The target was the phosphocarrier protein HPr, a small protein that relays phosphoryl groups in the bacterial sugar phosphotransferase system. The binding site lay mostly on helices and combined a hydrophobic surface with several polar side chains. The binder was a 125-residue nanobody (VHH).

Target sequence: MATIKKELVVKNKQGLHARPAALFVQIANKFDSRITVKRDDEEVNGKSIMGILMLGAEKGSSIIIEADGEDANLAMSELERIIMSEEEL

Starting nanobody sequence: QVQLVESGGGVVQPGRSLRLSCAASGSGYVLLEMGWYRQAPGKQRELVASIYMVTGGTNYADSVKGRFTISRDNSKNTMYLQMNSLKPEDTAVYYCYALTFKNVGDILLEVYDYWGQGTQVTVSS

Computed backbone of the complex, before any changes:
């Protein structure tokens, strides 16, 4: 059981919109850990497609991802890859 | 599933305006993004403008910033591109694009791309 919190600057060209957002949610839903994403004062469920889309984090913005659960480390690693990918997914 | 129909293309003189429309039809989907791409003869298709359907955030190619405006009418499932101050370099076939998702079961999201047939825009004296 682990709680992992990581602040990331979004490098993905589209940010957490469109295809990257859908992929993020698809990946997050593969893990048992609770996933939370925060930008500024807005916090959303990382497993909610509408939550992620409403957050709408742009390239260059800072977000905080929190993963809480037994698979939290692997979940964070996979989600970070999406956020930090500069290539189209 | 989803069909995209463009309209509004034509032949105009430099400095004039055109308004492109793209109507999306079909059911059982949620729109993530819509946009306009263009392709001139001998060139690769390039993004002109796009709009994120949830936030309303827009993206523009540098070559059209300040001249083109993308917008959406949610009640008609229609996207527009207002093209002002047109230049010969804007001559191309303009394609409507949509990215959608569909839930399949509890944990699957299926993502689909759709393209319109294209509408010709020609800017010449």

Residues were numbered sequentially along each chain, without an antibody numbering scheme. The target site comprised R19, A22, L23, V25, Q26, N29, I49, L53 and M54 in helices, and Q14, H17, A18, K47 and S48 in loops. All structures and outcomes were model predictions, and experiments might show different effects on binding.

In the starting design, L32 and E33 of CDR1 rested against target A18, with L32 also reaching L53. In CDR2, Y52 met target H17 and A18, while V54 met M50, L53 and M54. In CDR3, L99 lay against target A18 and R19, F101 touched I49, and D113 formed a salt bridge with R19. L109, also in CDR3, covered target A22, V25, Q26 and I49 and made a backbone hydrogen bond to Q26. Each step was made from, and compared with, the best design so far.

## Step 1: L99F+V111M

L99F+V111M left the modelled interaction essentially unchanged and was not kept. The larger F99 retained target A18 and R19 and extended to A22. V111 had only grazed target R19, A22 and Q26, whereas M111 settled against A22 and L23. Binder Y97 also gained a hydrogen bond to target R19. However, binder L32 lost target L53 and binder V54 lost target M54, which may have offset the additions in CDR3.

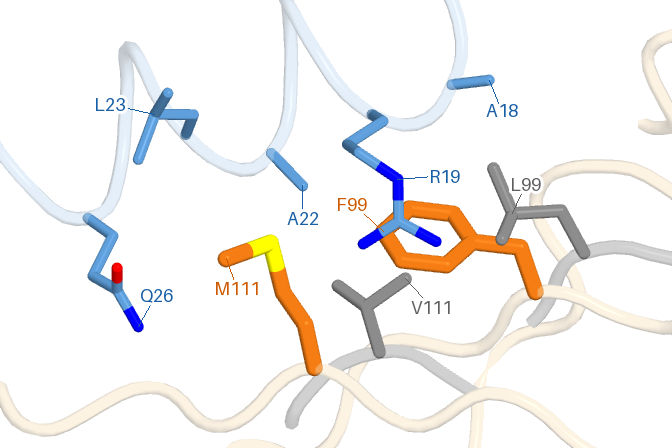
L99F+V111M near target A18, R19, A22, L23 and Q26, with old side chains in gray, new ones in orange and target residues in blue. These views use one predicted model apiece and draw its polar contacts as dashes; some don't hold up in repeat predictions, and the text doesn't count them.

## Step 2: L99F+L109V

L99F+L109V gave a predicted loss and was discarded. The variant could not be placed reliably on the target, so its contacts were unknown. Valine is shorter than leucine and may have been unable to span the target surface from A22 to I49 that L109 had covered. Since F99 had been accommodated in step 1, L109V was the likelier cause, although it was not tested alone.

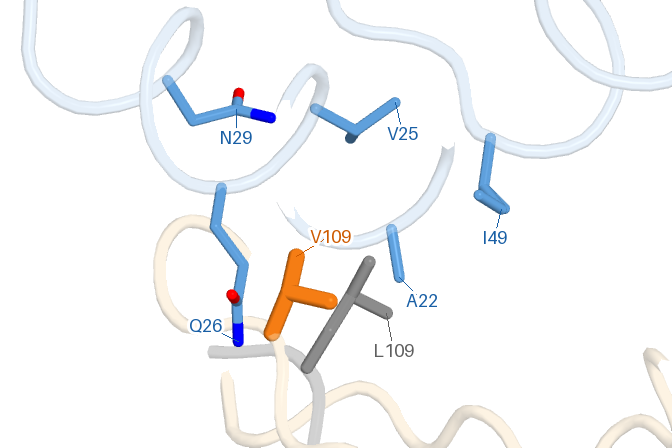
L109V with target A22, V25, Q26, N29 and I49.

## Step 3: L99F+N103L

L99F+N103L was predicted to be harmless but brought no advantage, and the starting design was retained. F99 again added target A22 to the contacts with A18 and R19, while binder V54 again lost target M54. Neither asparagine nor leucine at CDR3 position 103 engaged the target consistently, so the added hydrophobic side chain had no evident partner.

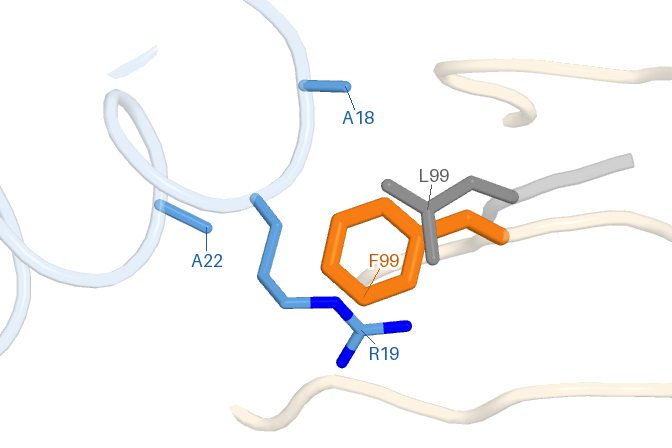
L99F beside target A18, R19 and A22.

## Step 4: Y52W

Y52W caused a large predicted loss and was rejected. Y52 had rested against target H17 and A18, but no dependable binding mode emerged with tryptophan. Because this was a single substitution, it showed that aromatic character alone was insufficient here. The bulkier indole may not have fitted against this target loop.

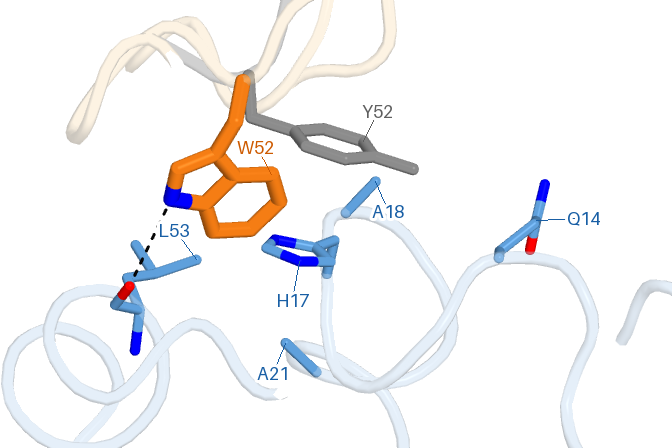
Y52W with target Q14, H17, A18, A21 and L53.

## Step 5: V111M

With V111M, the modelled interaction became stronger, and this variant became the best design so far. Where valine had made only marginal contact, methionine lay against target R19, A22 and L23. Its long, flexible side chain probably reached nonpolar surface on the helix that the short, branched valine could not. Binder V30 also gained contact with target M50. The same substitution had brought no net gain alongside L99F in step 1, suggesting that its benefit depended on the surrounding residues.

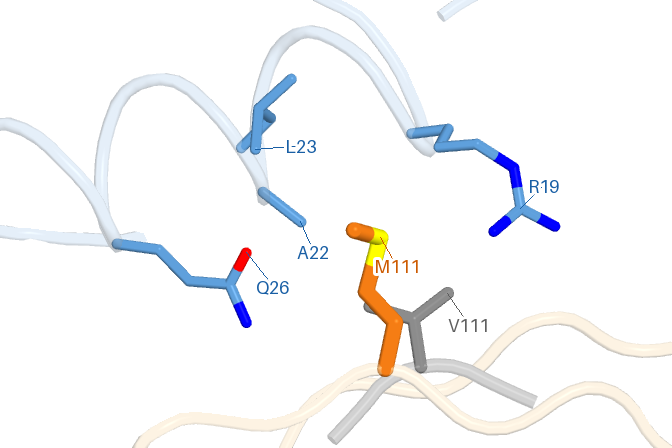
V111M against target R19, A22, L23 and Q26.

## Step 6: L99R+D113T

L99R+D113T was predicted to be very harmful and was not carried forward. The position of the nanobody on the target became uncertain. Both original residues had engaged target R19, L99 through packing and D113 through a salt bridge. The pair removed a negative charge and introduced a positive one near that arginine, so unfavorable electrostatics was a plausible explanation, but the two effects could not be separated.

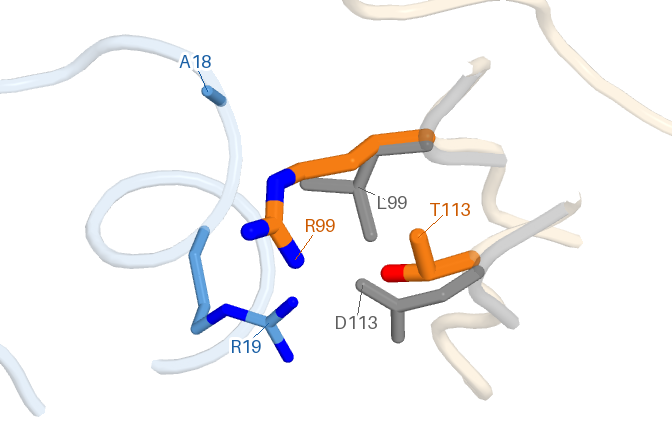
L99R+D113T laid onto the earlier design's pose, with target A18 and R19.

## Step 7: Y52I+L99N

Y52I+L99N produced a much poorer predicted binder, which was set aside. No well-defined complex was obtained. Isoleucine removed the ring that had met target H17 and A18, and asparagine put a polar amide where leucine had met A18 and R19. Target A18 offers only a methyl side chain, and altering its nonpolar cover from both CDR2 and CDR3 may have been too disruptive.

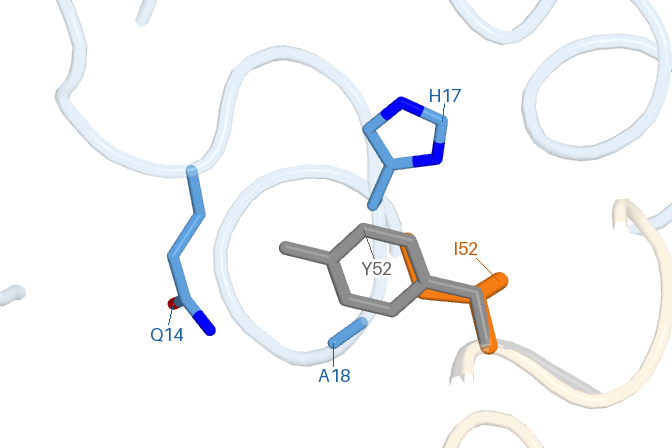
Y52I laid onto the earlier design's pose, with target Q14, H17 and A18.

## Step 8: L32P+L109V

The modelled interface deteriorated with L32P+L109V, and the pair was dropped. In the best design so far, L32 touched target A18, I49 and L53, but proline retained only L53. L109 had lain along target V25, Q26 and N29 with a backbone hydrogen bond to Q26, whereas valine merely brushed Q26.

Elsewhere, binder F101 lost target V25 and gained A18 and L53, and binder D106 formed a hydrogen bond to target S48. Binder Y52 lost target A18, and binder V54 lost target M50. The shorter side chains appeared to let the interface rearrange without recovering what the leucines had provided.

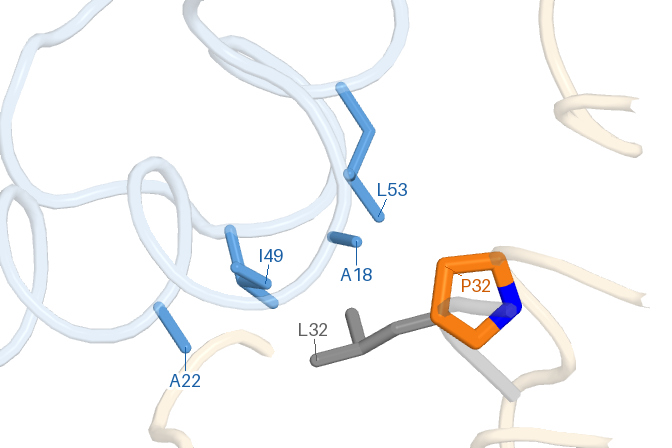
L32P near target A18, A22, I49 and L53.

## Step 9: L99V+D113T

L99V+D113T made the modelled interaction much weaker and was rejected. The variant had no trustworthy docked arrangement. Unlike step 6, this pair introduced no positive charge, so repulsion from an added arginine could not explain both results. Each pair removed the acidic partner of target R19, but each also replaced L99, here with a side chain that may have been too short to cover target A18 and R19.

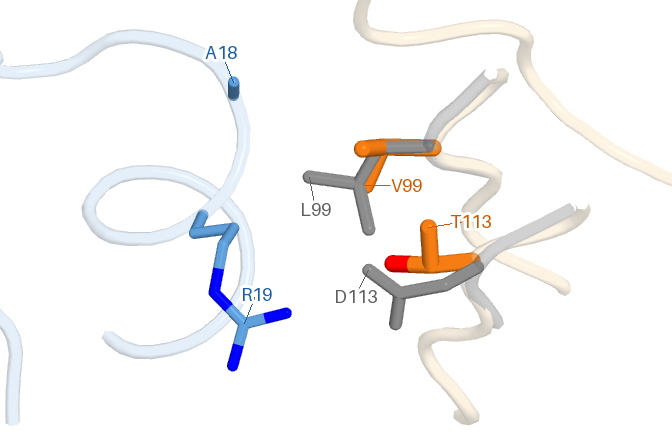
L99V+D113T beside target A18 and R19.

## Step 10: Y52D+L109Q

Y52D+L109Q was a poorer predicted binder and was not retained. The small, charged D52 scarcely reached target H17 and A18. Q109 kept the backbone hydrogen bond to target Q26 and added a hydrogen bond to N29, but gave up the leucine's packing along V25, Q26 and N29. Binder L32, V54 and L99 also lost target I49, M50 and A18, respectively. The new polar contact apparently did not make up for the lost packing.

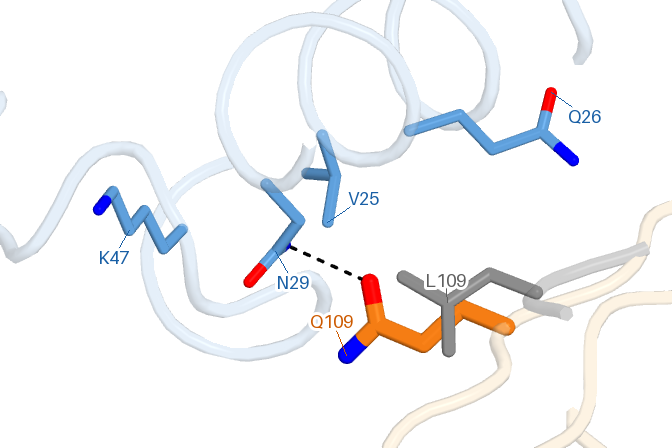
L109Q with target V25, Q26, N29 and K47.

## Step 11: L32T+L109F

A large predicted loss followed L32T+L109F, which was discarded. The model did not settle on a credible complex. Threonine offered less nonpolar surface to target A18, I49 and L53, while phenylalanine may have been too bulky for the leucine's place beside target V25, Q26 and N29. Either substitution could have been responsible.

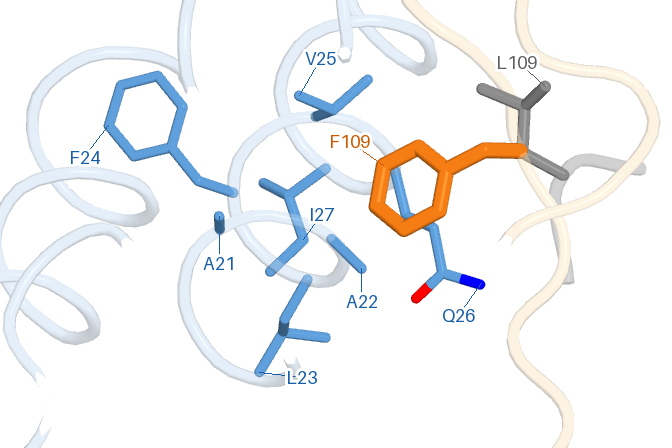
L109F laid onto the earlier design's pose, with target A21, A22, L23, F24, V25, Q26 and I27.

## Step 12: V54F

V54F was predicted to be strongly harmful and was not kept. Phenylalanine still touched target M50 and L53 but lost M54, and binder L109 lost its packing against target Q26. These modest changes did not fully explain the size of the effect, since the M54 contact had also disappeared in steps 1 and 3 without a net penalty. A rigid ring may have fitted this hydrophobic patch less well than the compact valine.

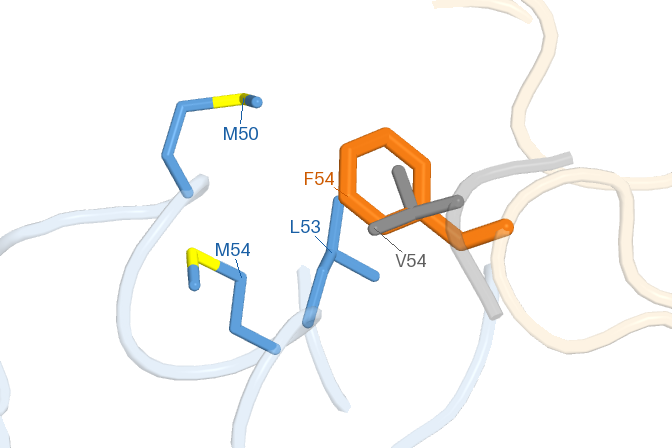
V54F against target M50, L53 and M54.

## Step 13: V54Y+F101I

V54Y+F101I weakened the modelled interaction and was not adopted. Y54 kept target L53 but lost M50 and M54. F101 had spread across target A22, V25, Q26 and I49, whereas isoleucine reached only I49. Binder L109 gained target I49 and lost N29, while binder V30 and L32 lost target M50 and I49, respectively. The result was consistent with a poor fit for aromatic residues at position 54, but the contribution of F101I remained unresolved.

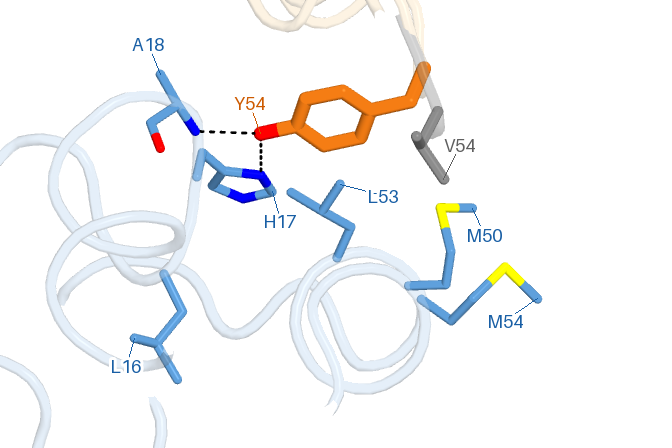
V54Y with target L16, H17, A18, M50, L53 and M54.

## Step 14: V54Y+Y97W

With V54Y+Y97W, the modelled interface deteriorated sharply, and the variant was rejected. Its binding mode could not be assigned with confidence. Y97, at the base of CDR3, had hydrogen-bonded to target R19, and tryptophan lacks the hydroxyl that presumably accepted this bond. The variant also placed a ring at position 54 again, where valine had met target M50, L53 and M54, so the loss could not be attributed to Y97W alone.

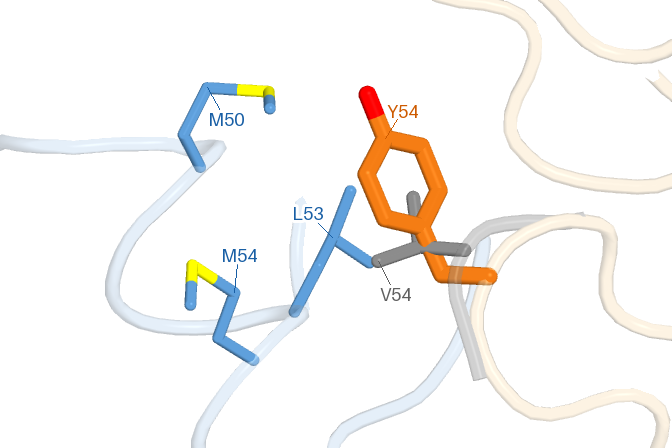
V54Y near target M50, L53 and M54.

## Step 15: F101I+N103L

F101I+N103L gave a predicted gain and joined V111M in the best design so far. As in step 13, I101 retained only target I49, giving up A22, V25 and Q26. This time L103 also met target I49, where asparagine had made no stable contact. Binder L108 gained target A22 and Q26, and binder E33 formed a hydrogen bond to target Q14. These additions came with the loss of the backbone hydrogen bond from binder L109 to target Q26, and binder V30 and L32 lost target M50 and I49, respectively.

Removing the phenylalanine ring may have allowed CDR3 to repack, with the leucines covering the exposed surface. L103 had made no lasting contact in step 3, when F101 was present, which supported a joint effect without proving one.

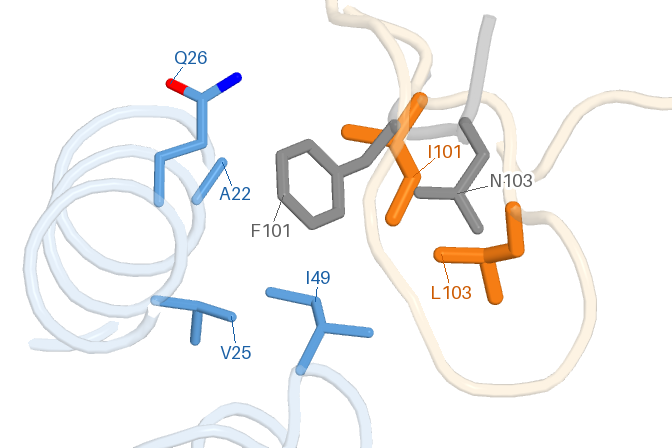
F101I+N103L with target A22, V25, Q26 and I49.

## Step 16: L99F+L108I

The modelled interface improved with L99F+L108I, and both substitutions were carried forward. F99 added target A22 to A18 and R19. I108 kept target A22 and I49 but exchanged polar Q26 for nonpolar V25, a suitable partner for isoleucine. Binder M111 shifted from target R19 to Q26, and binder I101 lost target I49. L99F had given no net gain in earlier combinations, so the benefit could have come from L108I or from a better fit of F99 in the altered loop.

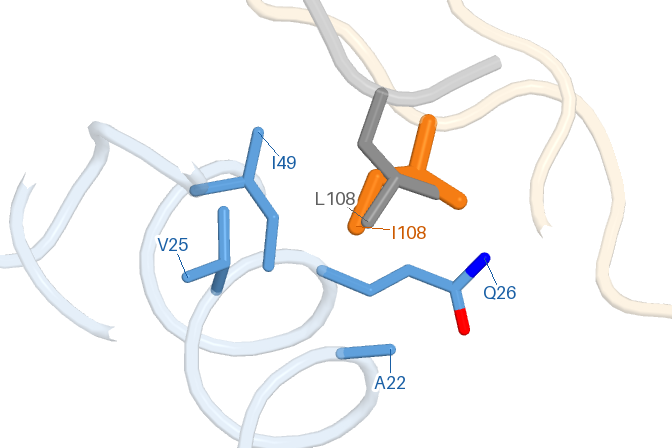
L108I against target A22, V25, Q26 and I49.

## Step 17: F99I+M111T

F99I+M111T yielded a far poorer predicted binder and was discarded. I99 had no persistent contact with the target, whereas phenylalanine had covered A18, R19 and A22. T111 only skimmed target R19 and A22, whereas methionine had lain against A22, L23 and Q26. Binder I101 regained target I49, but binder E33 lost its hydrogen bond to target Q14. Both replacements were smaller and β-branched, and probably lacked the reach to cover the helix.

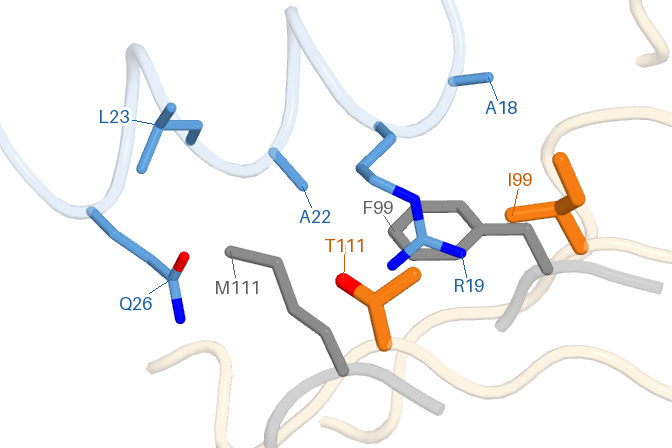
F99I+M111T near target A18, R19, A22, L23 and Q26.

## Step 18: F99V+I107P

F99V+I107P resulted in a large predicted loss and was not kept. No convincing placement on the target was found. Valine removed the ring that had covered target A18, R19 and A22. Proline replaced an isoleucine that touched target N29, and its constrained backbone may also have distorted CDR3. The individual contributions were unknown.

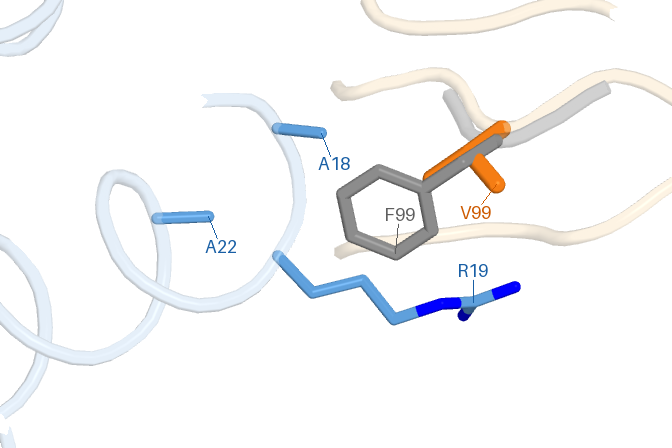
F99V beside target A18, R19 and A22.

## Step 19: L31I

L31I was predicted to be neutral, and the best design so far was unchanged. Neither residue at this CDR1 position made sustained contact with the target, which probably explained why exchanging one hydrophobic isomer for another mattered so little.

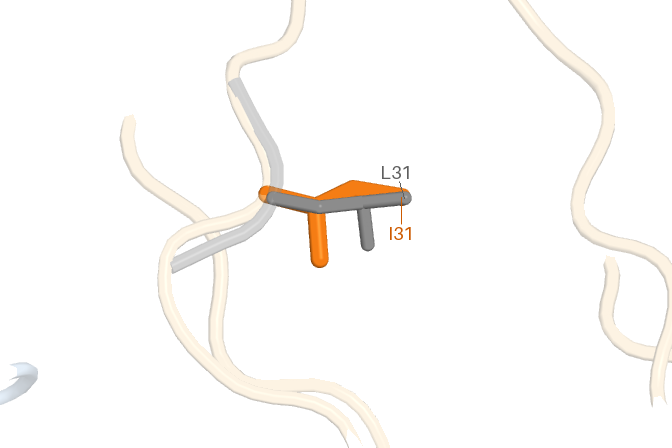
L31I, with no target residue close enough to be drawn.

## Final design and target preferences

The best design overall came from step 16 and carried L99F+F101I+N103L+L108I+V111M, all in CDR3. It was a much better predicted binder than the starting nanobody, and its interface was modelled with confidence.

Final nanobody sequence: QVQLVESGGGVVQPGRSLRLSCAASGSGYVLLEMGWYRQAPGKQRELVASIYMVTGGTNYADSVKGRFTISRDNSKNTMYLQMNSLKPEDTAVYYCYAFTIKLVGDIILEMYDYWGQGTQVTVSS

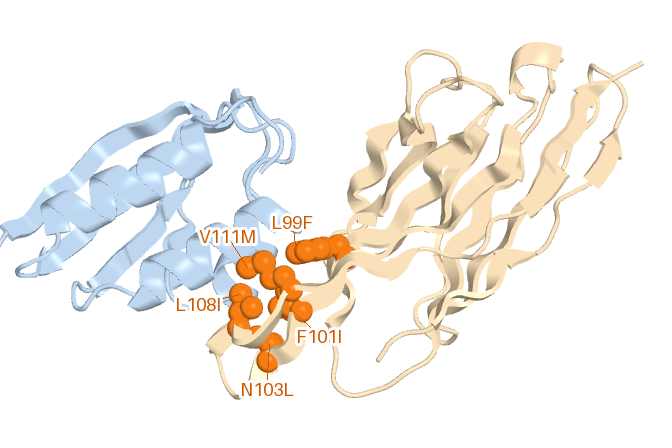
The whole final complex, with the target in pale blue, the binder in pale orange and side chains that differ from the start as orange spheres.

The predictions favored broad nonpolar coverage of the target helices by CDR3. Binder position 99 suited leucine or phenylalanine over target A18 and R19, with phenylalanine also reaching A22. Position 111 suited a long, flexible methionine against target A22, L23 and Q26, and V111M was the only substitution with an isolated predicted benefit. Aliphatic residues completed this surface, with L103 on target I49, I107 on N29, and I108 on A22, V25 and I49. These contacts depended on the rest of the loop, and neither I101 nor L109 remained a steady contact in the final design.

Outside CDR3, the predictions favored keeping L32 against target A18 and L53, tyrosine at position 52 against H17 and A18, and a compact valine at position 54 against L53. The final polar contacts were a hydrogen bond from binder E33 to target Q14, and a hydrogen bond from Y97 and a salt bridge from D113, both to target R19.

The clearest changes to avoid were tryptophan at binder position 52 and phenylalanine at position 54, each predicted to be very harmful alone. The predictions also disfavored β-branched or polar residues at position 99, threonine at 111, tyrosine at 54, removal of the partners of target R19, and the replacements tried for L32, L109 and I107, although that evidence came only from paired substitutions.